# Mutating a nanobody against adrenal ferredoxin

The starting design is a 120-residue nanobody set against an acidic helix and the adjoining loop of its target, adrenal ferredoxin. All structures and binding outcomes here are computed predictions, not measurements.

Target: SSSEDKITVHFINRDGEKLTAKGKIGDSLLDVVVENNLDIDGFGACEGTLACSTCHLIFEDHVYEKLDVITDEENDMLDLAYGLTDRSRLGCQICLSKWMDNMTVRVPEAVADARQSVDVGKNS

Starting design: QVQLQESGGGLVQAGGSLRLSCAASGSTANLRIMGWYRQAPGKQRELVAHSSIRGRTKYADSVKGRFTISRDNAKNTVYLQMNSLKPEDTAVYYCNAISVLPSGELIDYWGQGTQVTVSS

Here is the predicted structure of the unmutated complex.
């Protein structure tokens, strides 16, 4: 049955709001955002094609350590991400497994669309 | 705005070596990729090598094993060590840097270029 293959994921949005959603095993984190209509501005603009970094998510250490080995293609796009951390991945490349149940992922604090630019004390 | 200053070009005999440097100044906090392109007369500009902020490197097939890119993130400077130079390496070498805006938009910056001439 389909409901037995679901897990819960918590997204911490840019404003600190916790968005809780369920997704099926095998769905990407992008699929979860789209299928649950989560209010994360600008998320997944390239629809998972690795042509953008807008599905950038930041993982808890213990989750990050268990993720599948990152591909060169994902790494190339991830290198271009604003707000890159050592726990960053592109959510369209991360597919849900049972062990991920109740994990928390964080949306980078970059402005949701191109109408605003924030310089947090660095040159711009 | 980011300004790129190349140095290290010149004339060298085949088999010789040169080291190019490119220092970035200005709004450098979000530089992600720094690297080198080259353009010979009548040809399209082509990638030579680049290095990401995380130290991941890529090379054109024609320079693998002979050229080494390195990057000092603290100085916002990228280097290209060119060994075993061939006349075919003769070109204007351009420094390139890519930065990212909070929106995710990418901006390319280019240096003015430095001539490398390899004589036989």
């Amino acid at each position: 049955s389909s409901s037995e293959d679901k897990i819960t994921v918590h997204f911490i949005n840019r404003d600190g709001e916790k968005l809780t959603a369920k997704g099926k095993i095998g769905d990407s984190l992008l699929d979860v955002v789209v299928e649950n209509n989560l209010d994360i501005d600008g998320f997944g603009a390239c629809e998972g094609t690795l042509a953008c970094s807008t599905c950038h998510l930041i993982f808890e250490d213990h989750v990050y350590e268990k993720l599948d080995v990152i591909t060169d293609e994902e790494n190339d796009m991830l290198d271009l991400a604003y707000g890159l951390t050592d726990r960053s991945r592109l959510g369209c490349q991360i597919c849900l497994s049972k062990w991920m149940d109740n994990m928390t992922v964080r949306v980078p604090e970059a402005v949701a669309d191109a109408r605003q630019s924030v310089d947090v004390g660095k040159n711009s | 705005q980011v300004q790129l200053q190349e140095s290290g070009g010149g004339l060298v005999q085949a088999g010789g070596s040169l080291r190019l440097s490119c220092a970035a100044s200005g709004s450098t906090a979000n530089l992600r990729i720094m690297g080198w392109y080259r353009q010979a007369p009548g040809k399209q500009r082509e990638l030579v090598a680049h290095s990401s902020i995380r130290g991941r490197t890529k090379y054109a097939d024609s320079v693998k094993g002979r050229f080494t890119i390195s990057r000092d993130n603290a100085k916002n400077t990228v280097y290209l060590q060119m060994n075993s130079l061939k006349p075919e390496d003769t070109a204007v070498y351009y420094c390139n840097a890519i930065s990212v805006l909070p929106s995710g938009e990418l901006i390319d910056y280019w240096g003015q270029g430095t001539q490398v001439t390899v004589s036989s």

Numbering runs sequentially along each chain, without an antibody scheme. The binder's CDR2 faces the helix: R54, R56 and K58 form salt bridges with target D76 or D79, and S52 hydrogen-bonds to D79. From CDR1 and CDR3, R32, I33 and L106 rest on target L80, while N30, V100 and P102 meet target Y82 in the loop. Each step mutates the running best.

## Step 1: R32Y and P102L

Do R32Y and P102L strengthen, weaken or preserve binding? They weaken it greatly, by this estimate. R32 lies against target D79 and L80 and hydrogen-bonds to the A81 backbone, while P102 rests on target Y82. The variant has no reliable pose, so neither mutation can be singled out.

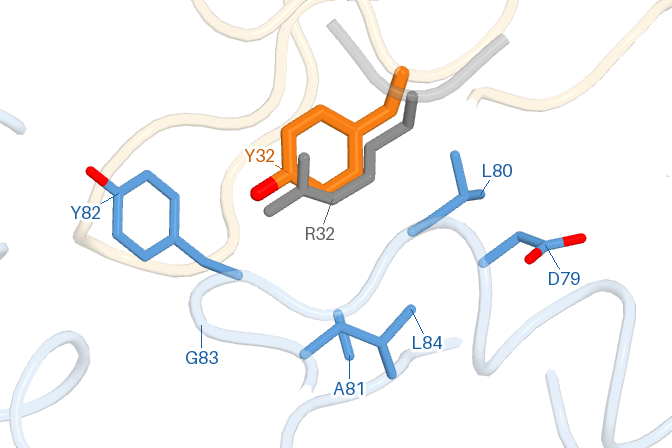
R32Y near target D79, L80 and A81, with the old side chain gray, the new one orange and target residues blue. The close-ups each come from a single predicted structure, whose polar contacts are dashed; the discussion ignores those that don't recur across predictions.

## Step 2: S27R and L101P

Is the S27R, L101P variant predicted to improve on the running best? No, it is a large step backward. S27 in CDR1 has no lasting target contact and L101 only grazes target Y82, so the contacts do not explain why the pose becomes uncertain. Proline might distort CDR3.

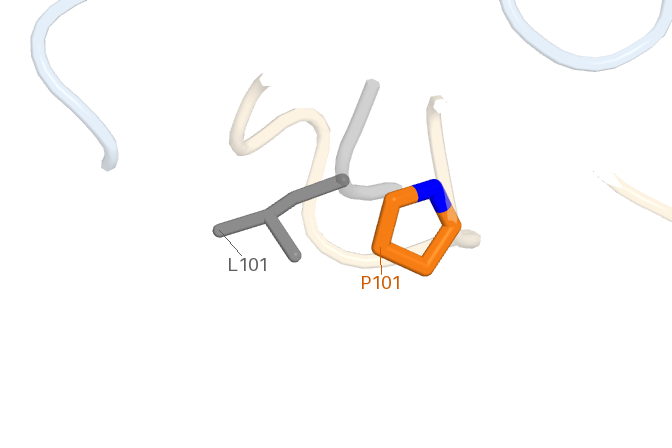
L101P, with no target residue near enough to draw.

## Step 3: R32L and R54V

Are R32L and R54V together beneficial, detrimental or neutral? Strongly detrimental, in the prediction, with no dependable pose. Besides R32's hydrogen bond, the pair removes R54's salt bridge to target D79 and hydrogen bonds to N75. Neither hydrocarbon side chain can replace these.

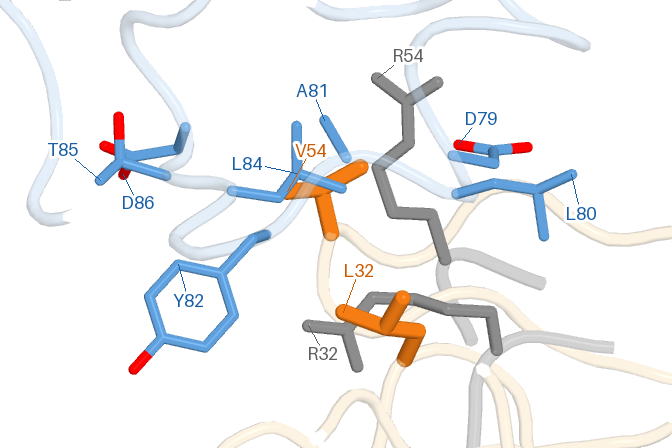
R32L and R54V near target D79, L80 and L84.

## Step 4: R32M and G55M

Is the R32M, G55M variant predicted to be the better binder? Yes, and it becomes the running best. M32 gives up the hydrogen bond to target A81, keeps D79 and L80, and adds L84. A flexible, nonpolar chain plausibly suits those leucines. Position 55 in CDR2 has no stable contact before or after, but the credit cannot be divided.

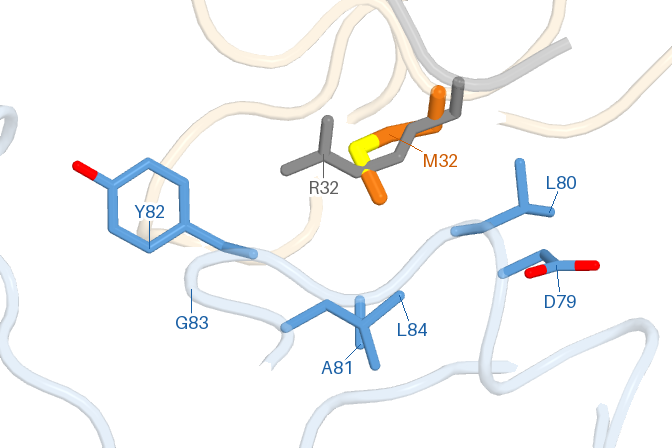
R32M near target D79, L80 and L84.

## Step 5: V100I and L101I

After V100I and L101I, is binding predicted to be more or less avid? Less avid. V100 now touches target L80 and Y82, whereas I100 keeps only Y82. Position 101 brushes Y82 either way. The lost leucine contact may matter, though the mutations come together.

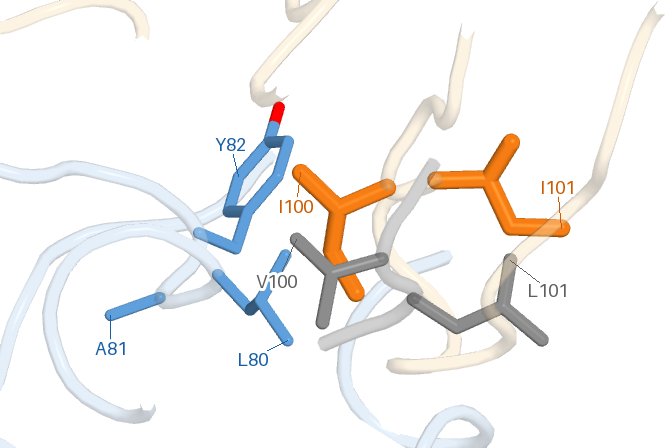
V100I and L101I beside target L80, A81 and Y82.

## Step 6: D108P

Does D108P weaken the modelled interaction? No, it is essentially unaffected. Neither aspartate nor proline at this CDR3 position holds a target contact, and the mutation is not kept.

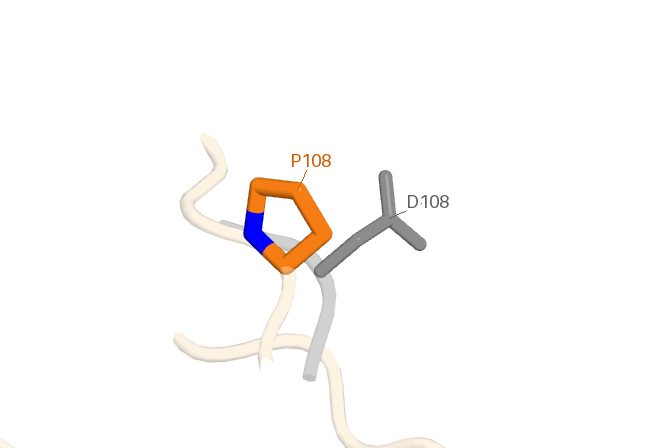
D108P, with no target residue within drawing range.

## Step 7: N30L and S52N

What is the best estimate for N30L with S52N? Much weaker binding, without a trustworthy pose. N30 lies on target Y82, and the small S52 hydroxyl bonds to target D79. Asparagine can also donate a hydrogen bond, but may be too large here.

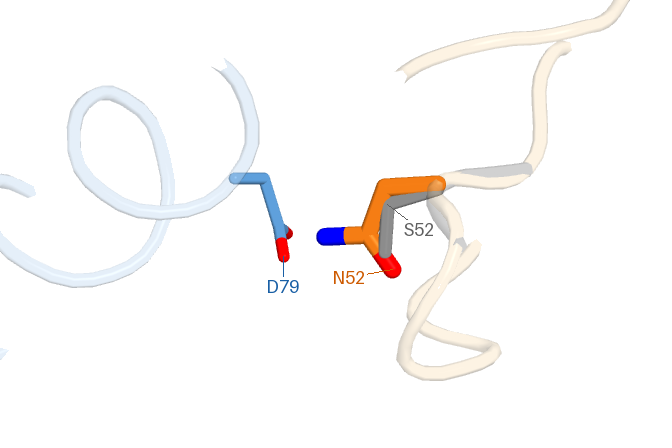
S52N beside target D79, overlaid on the earlier design's pose.

## Step 8: N30S and S52K

Are N30S and S52K a predicted improvement? No, a major setback, again with no settled pose. Lysine complements target D79 in charge, yet may not fit where serine does. Both steps at position 52 also replace N30, so losing its contact with target Y82 could equally be responsible.

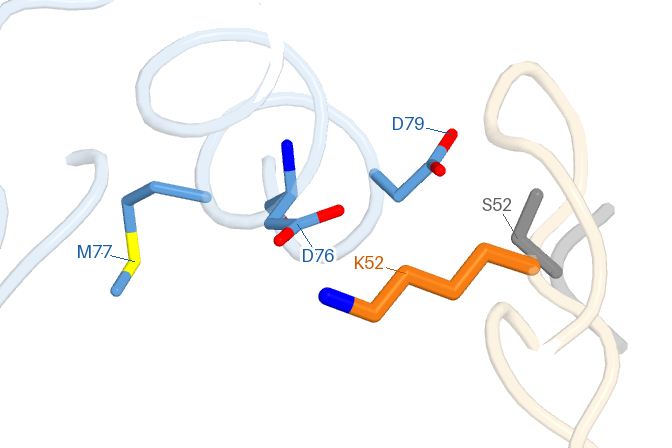
S52K near target D76, M77 and D79, overlaid on the earlier design's pose.

## Step 9: S103Y

Which label fits S103Y: beneficial, detrimental or neutral? Beneficial, as computed, so it is carried forward. S103 in CDR3 only skims target T54, while the larger tyrosine reaches R14 and D41.

The pose also shifts. Binder T28 gains a hydrogen bond to target R115, and binder A29 meets target D113 and forms a backbone hydrogen bond with A114. The benefit may come from both the ring and this new CDR1 foothold.

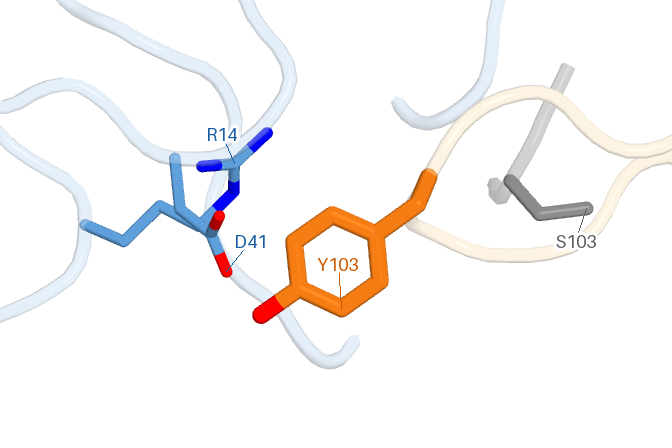
S103Y with target R14 and D41.

## Step 10: I33V and R56I

Do I33V and R56I make the better binder? No, the prediction is far worse, and no pose is convincing. Valine shortens a side chain resting on target L80. Isoleucine removes R56's salt bridges to target D76 and D79 and its hydrogen bond to the N75 backbone. Either loss could be costly.

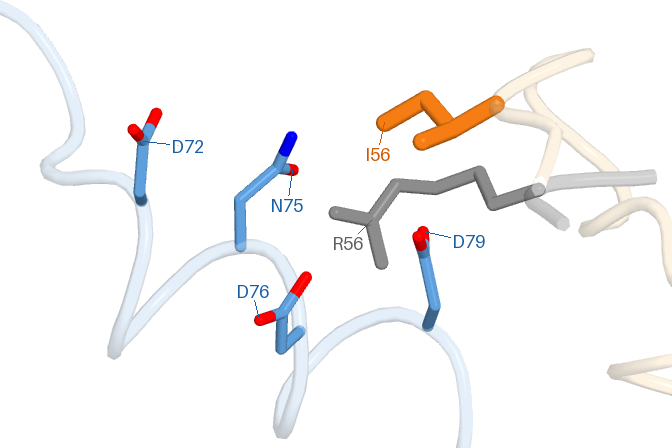
R56I near target D72, N75, D76 and D79.

## Step 11: P102G

Does P102G raise or lower predicted avidity? It lowers it sharply. Glycine loses proline's contact with target Y82 and instead bonds backbone to backbone with V111. In the shifted pose, binder Y103 gains target G42 and A110, but the T28 and A29 foothold disappears. A side chain at 102 probably helps hold the binder in position.

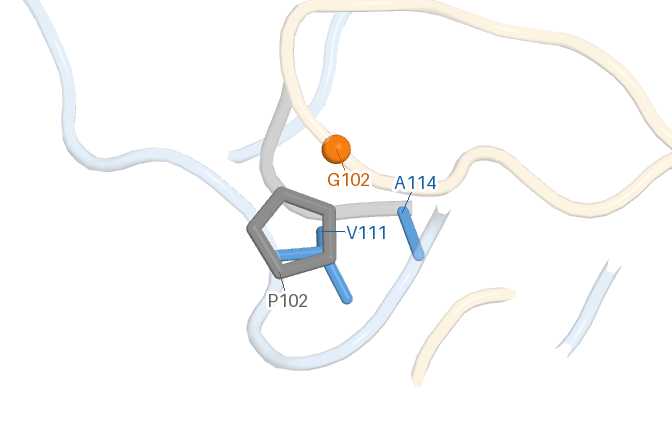
P102G near target V111 and A114, with the old binder overlaid on the new pose.

## Step 12: A29F

Does A29F weaken the predicted interaction? Yes, severely, leaving no reliable pose. A29 sits against target D113, close enough for its backbone to bond with A114. A phenyl ring probably cannot fit that spacing.

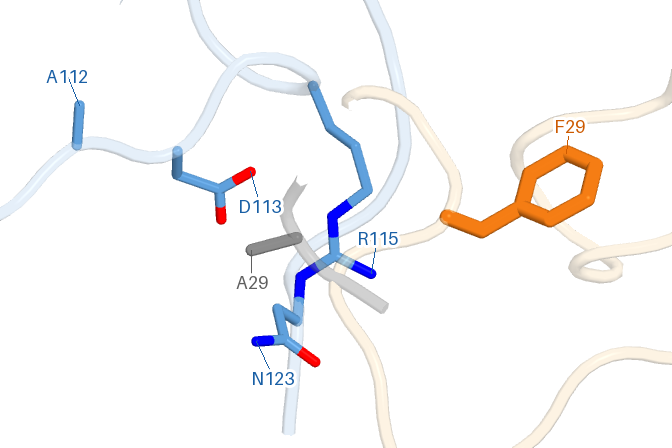
A29F near target A112, D113 and R115, overlaid on the earlier design's pose.

## Step 13: A29S and P102E

Do A29S and P102E strengthen, weaken or preserve binding? They preserve it, by this estimate, and are not kept. The small serine retains both of alanine's contacts. E102 keeps target Y82 and adds A110 and a salt bridge to R14, while binder R54 gains target L78. These additions bring no clear net benefit.

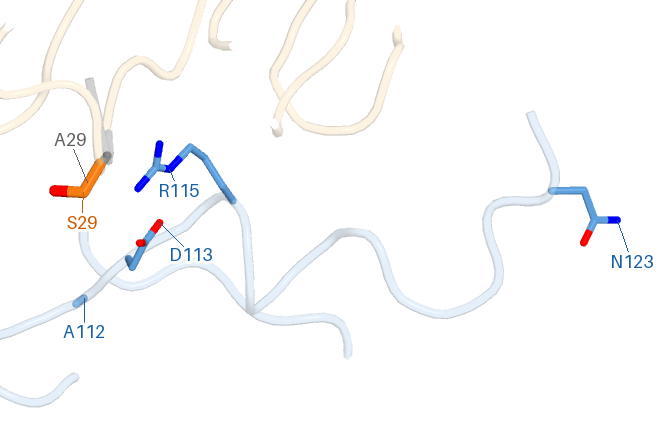
A29S near target A112, D113 and R115.

## Step 14: M32R and V100P

Are M32R and V100P predicted to improve matters? No, they fall far behind. Arginine restores the hydrogen bond to target A81 but lacks methionine's contact with A114. P100 adds target L80 and A81 to valine's Y82, and binder P102 gains target A110. However, the pose shifts and the T28 and A29 foothold is lost, which may outweigh the gains.

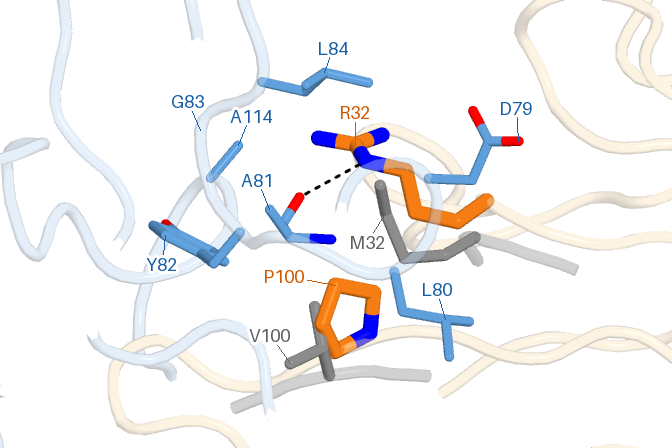
M32R and V100P near target D79, L80, Y82 and A114.

## Step 15: I98V

Is I98V beneficial, detrimental or neutral? Neutral, in the prediction, so I98 stays. Both side chains at this CDR3 position only graze target L80, so trimming a methyl group presumably matters little.

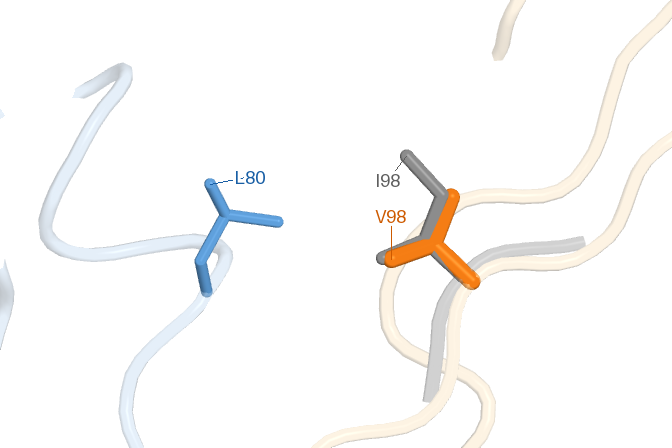
I98V beside target L80.

## Step 16: P102I and D108P

Is the P102I, D108P variant predicted to bind better? Yes, and both mutations are kept. I102 holds target Y82 and extends to R14 and A110, although binder Y103 lets go of R14. Position 108 still makes no lasting contact. Since D108P alone is neutral in step 6, on an earlier design, isoleucine's broader nonpolar packing is the likelier cause.

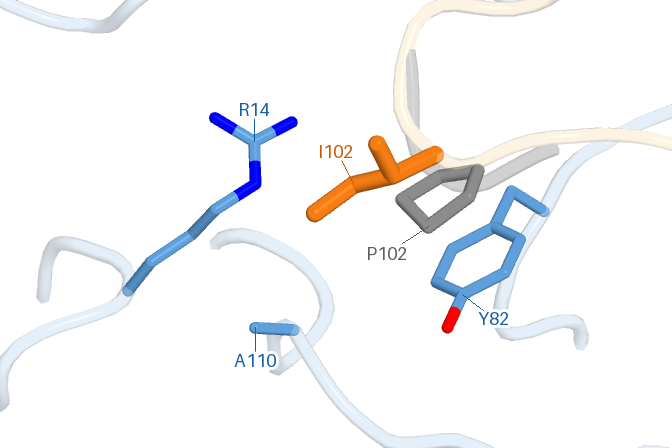
P102I with target R14, Y82 and A110.

## Step 17: I53D and L101M

After I53D and L101M, is modelled binding more or less avid? Far less avid, with no dependable pose. I53 in CDR2 lies against target A114 and R115, while L101 only brushes target Y82. Aspartate sacrifices nonpolar surface and brings negative charge toward an acidic target, a plausible cause, though L101M may contribute.

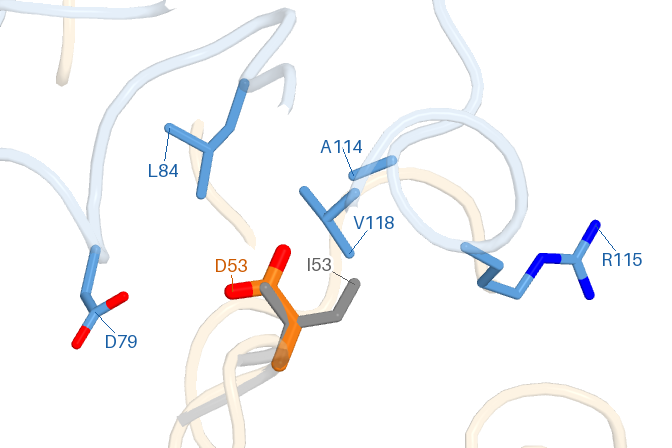
I53D near target D79, A114 and R115, overlaid on the earlier design's pose.

## The final design

The best design comes from step 16 and carries R32M, G55M, P102I, S103Y and D108P. It is predicted to bind far better than the start, with a confidently modelled interface. In this complex, binder M55 touches target V120, and framework residues N73 and N76 meet target R115.

Final design: QVQLQESGGGLVQAGGSLRLSCAASGSTANLMIMGWYRQAPGKQRELVAHSSIRMRTKYADSVKGRFTISRDNAKNTVYLQMNSLKPEDTAVYYCNAISVLIYGELIPYWGQGTQVTVSS

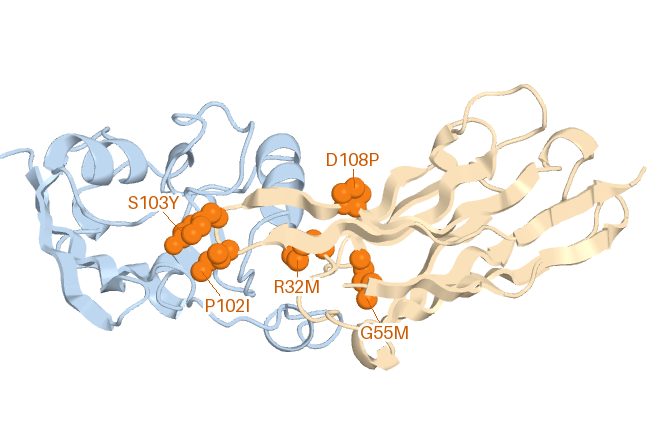
The final complex, with the target pale blue, the binder pale orange and side chains that differ from the start as orange spheres.

## What this target wants

The predictions favor positive charge and hydrogen-bond donors facing target N75, D76 and D79, supplied by binder R54, R56, K58 and a small S52. They favor nonpolar packing beside this acidic patch: binder M32, I33 and L106 on target L80, V100 and I102 on target Y82, and I53 on target A114 and R115. Binder N30 also rests on Y82, and a tyrosine at 103 reaches target D41. A small residue at binder position 29 suits the backbone bond to target A114, with binder T28 bonding to target R115.

The clearest things to avoid are a bulky ring at binder position 29 and glycine at 102. Replacing the CDR2 arginines, enlarging S52 or making position 53 acidic also looks unfavorable, though each is seen only alongside another mutation. New contacts are not enough to improve the prediction when the CDR1 foothold is lost.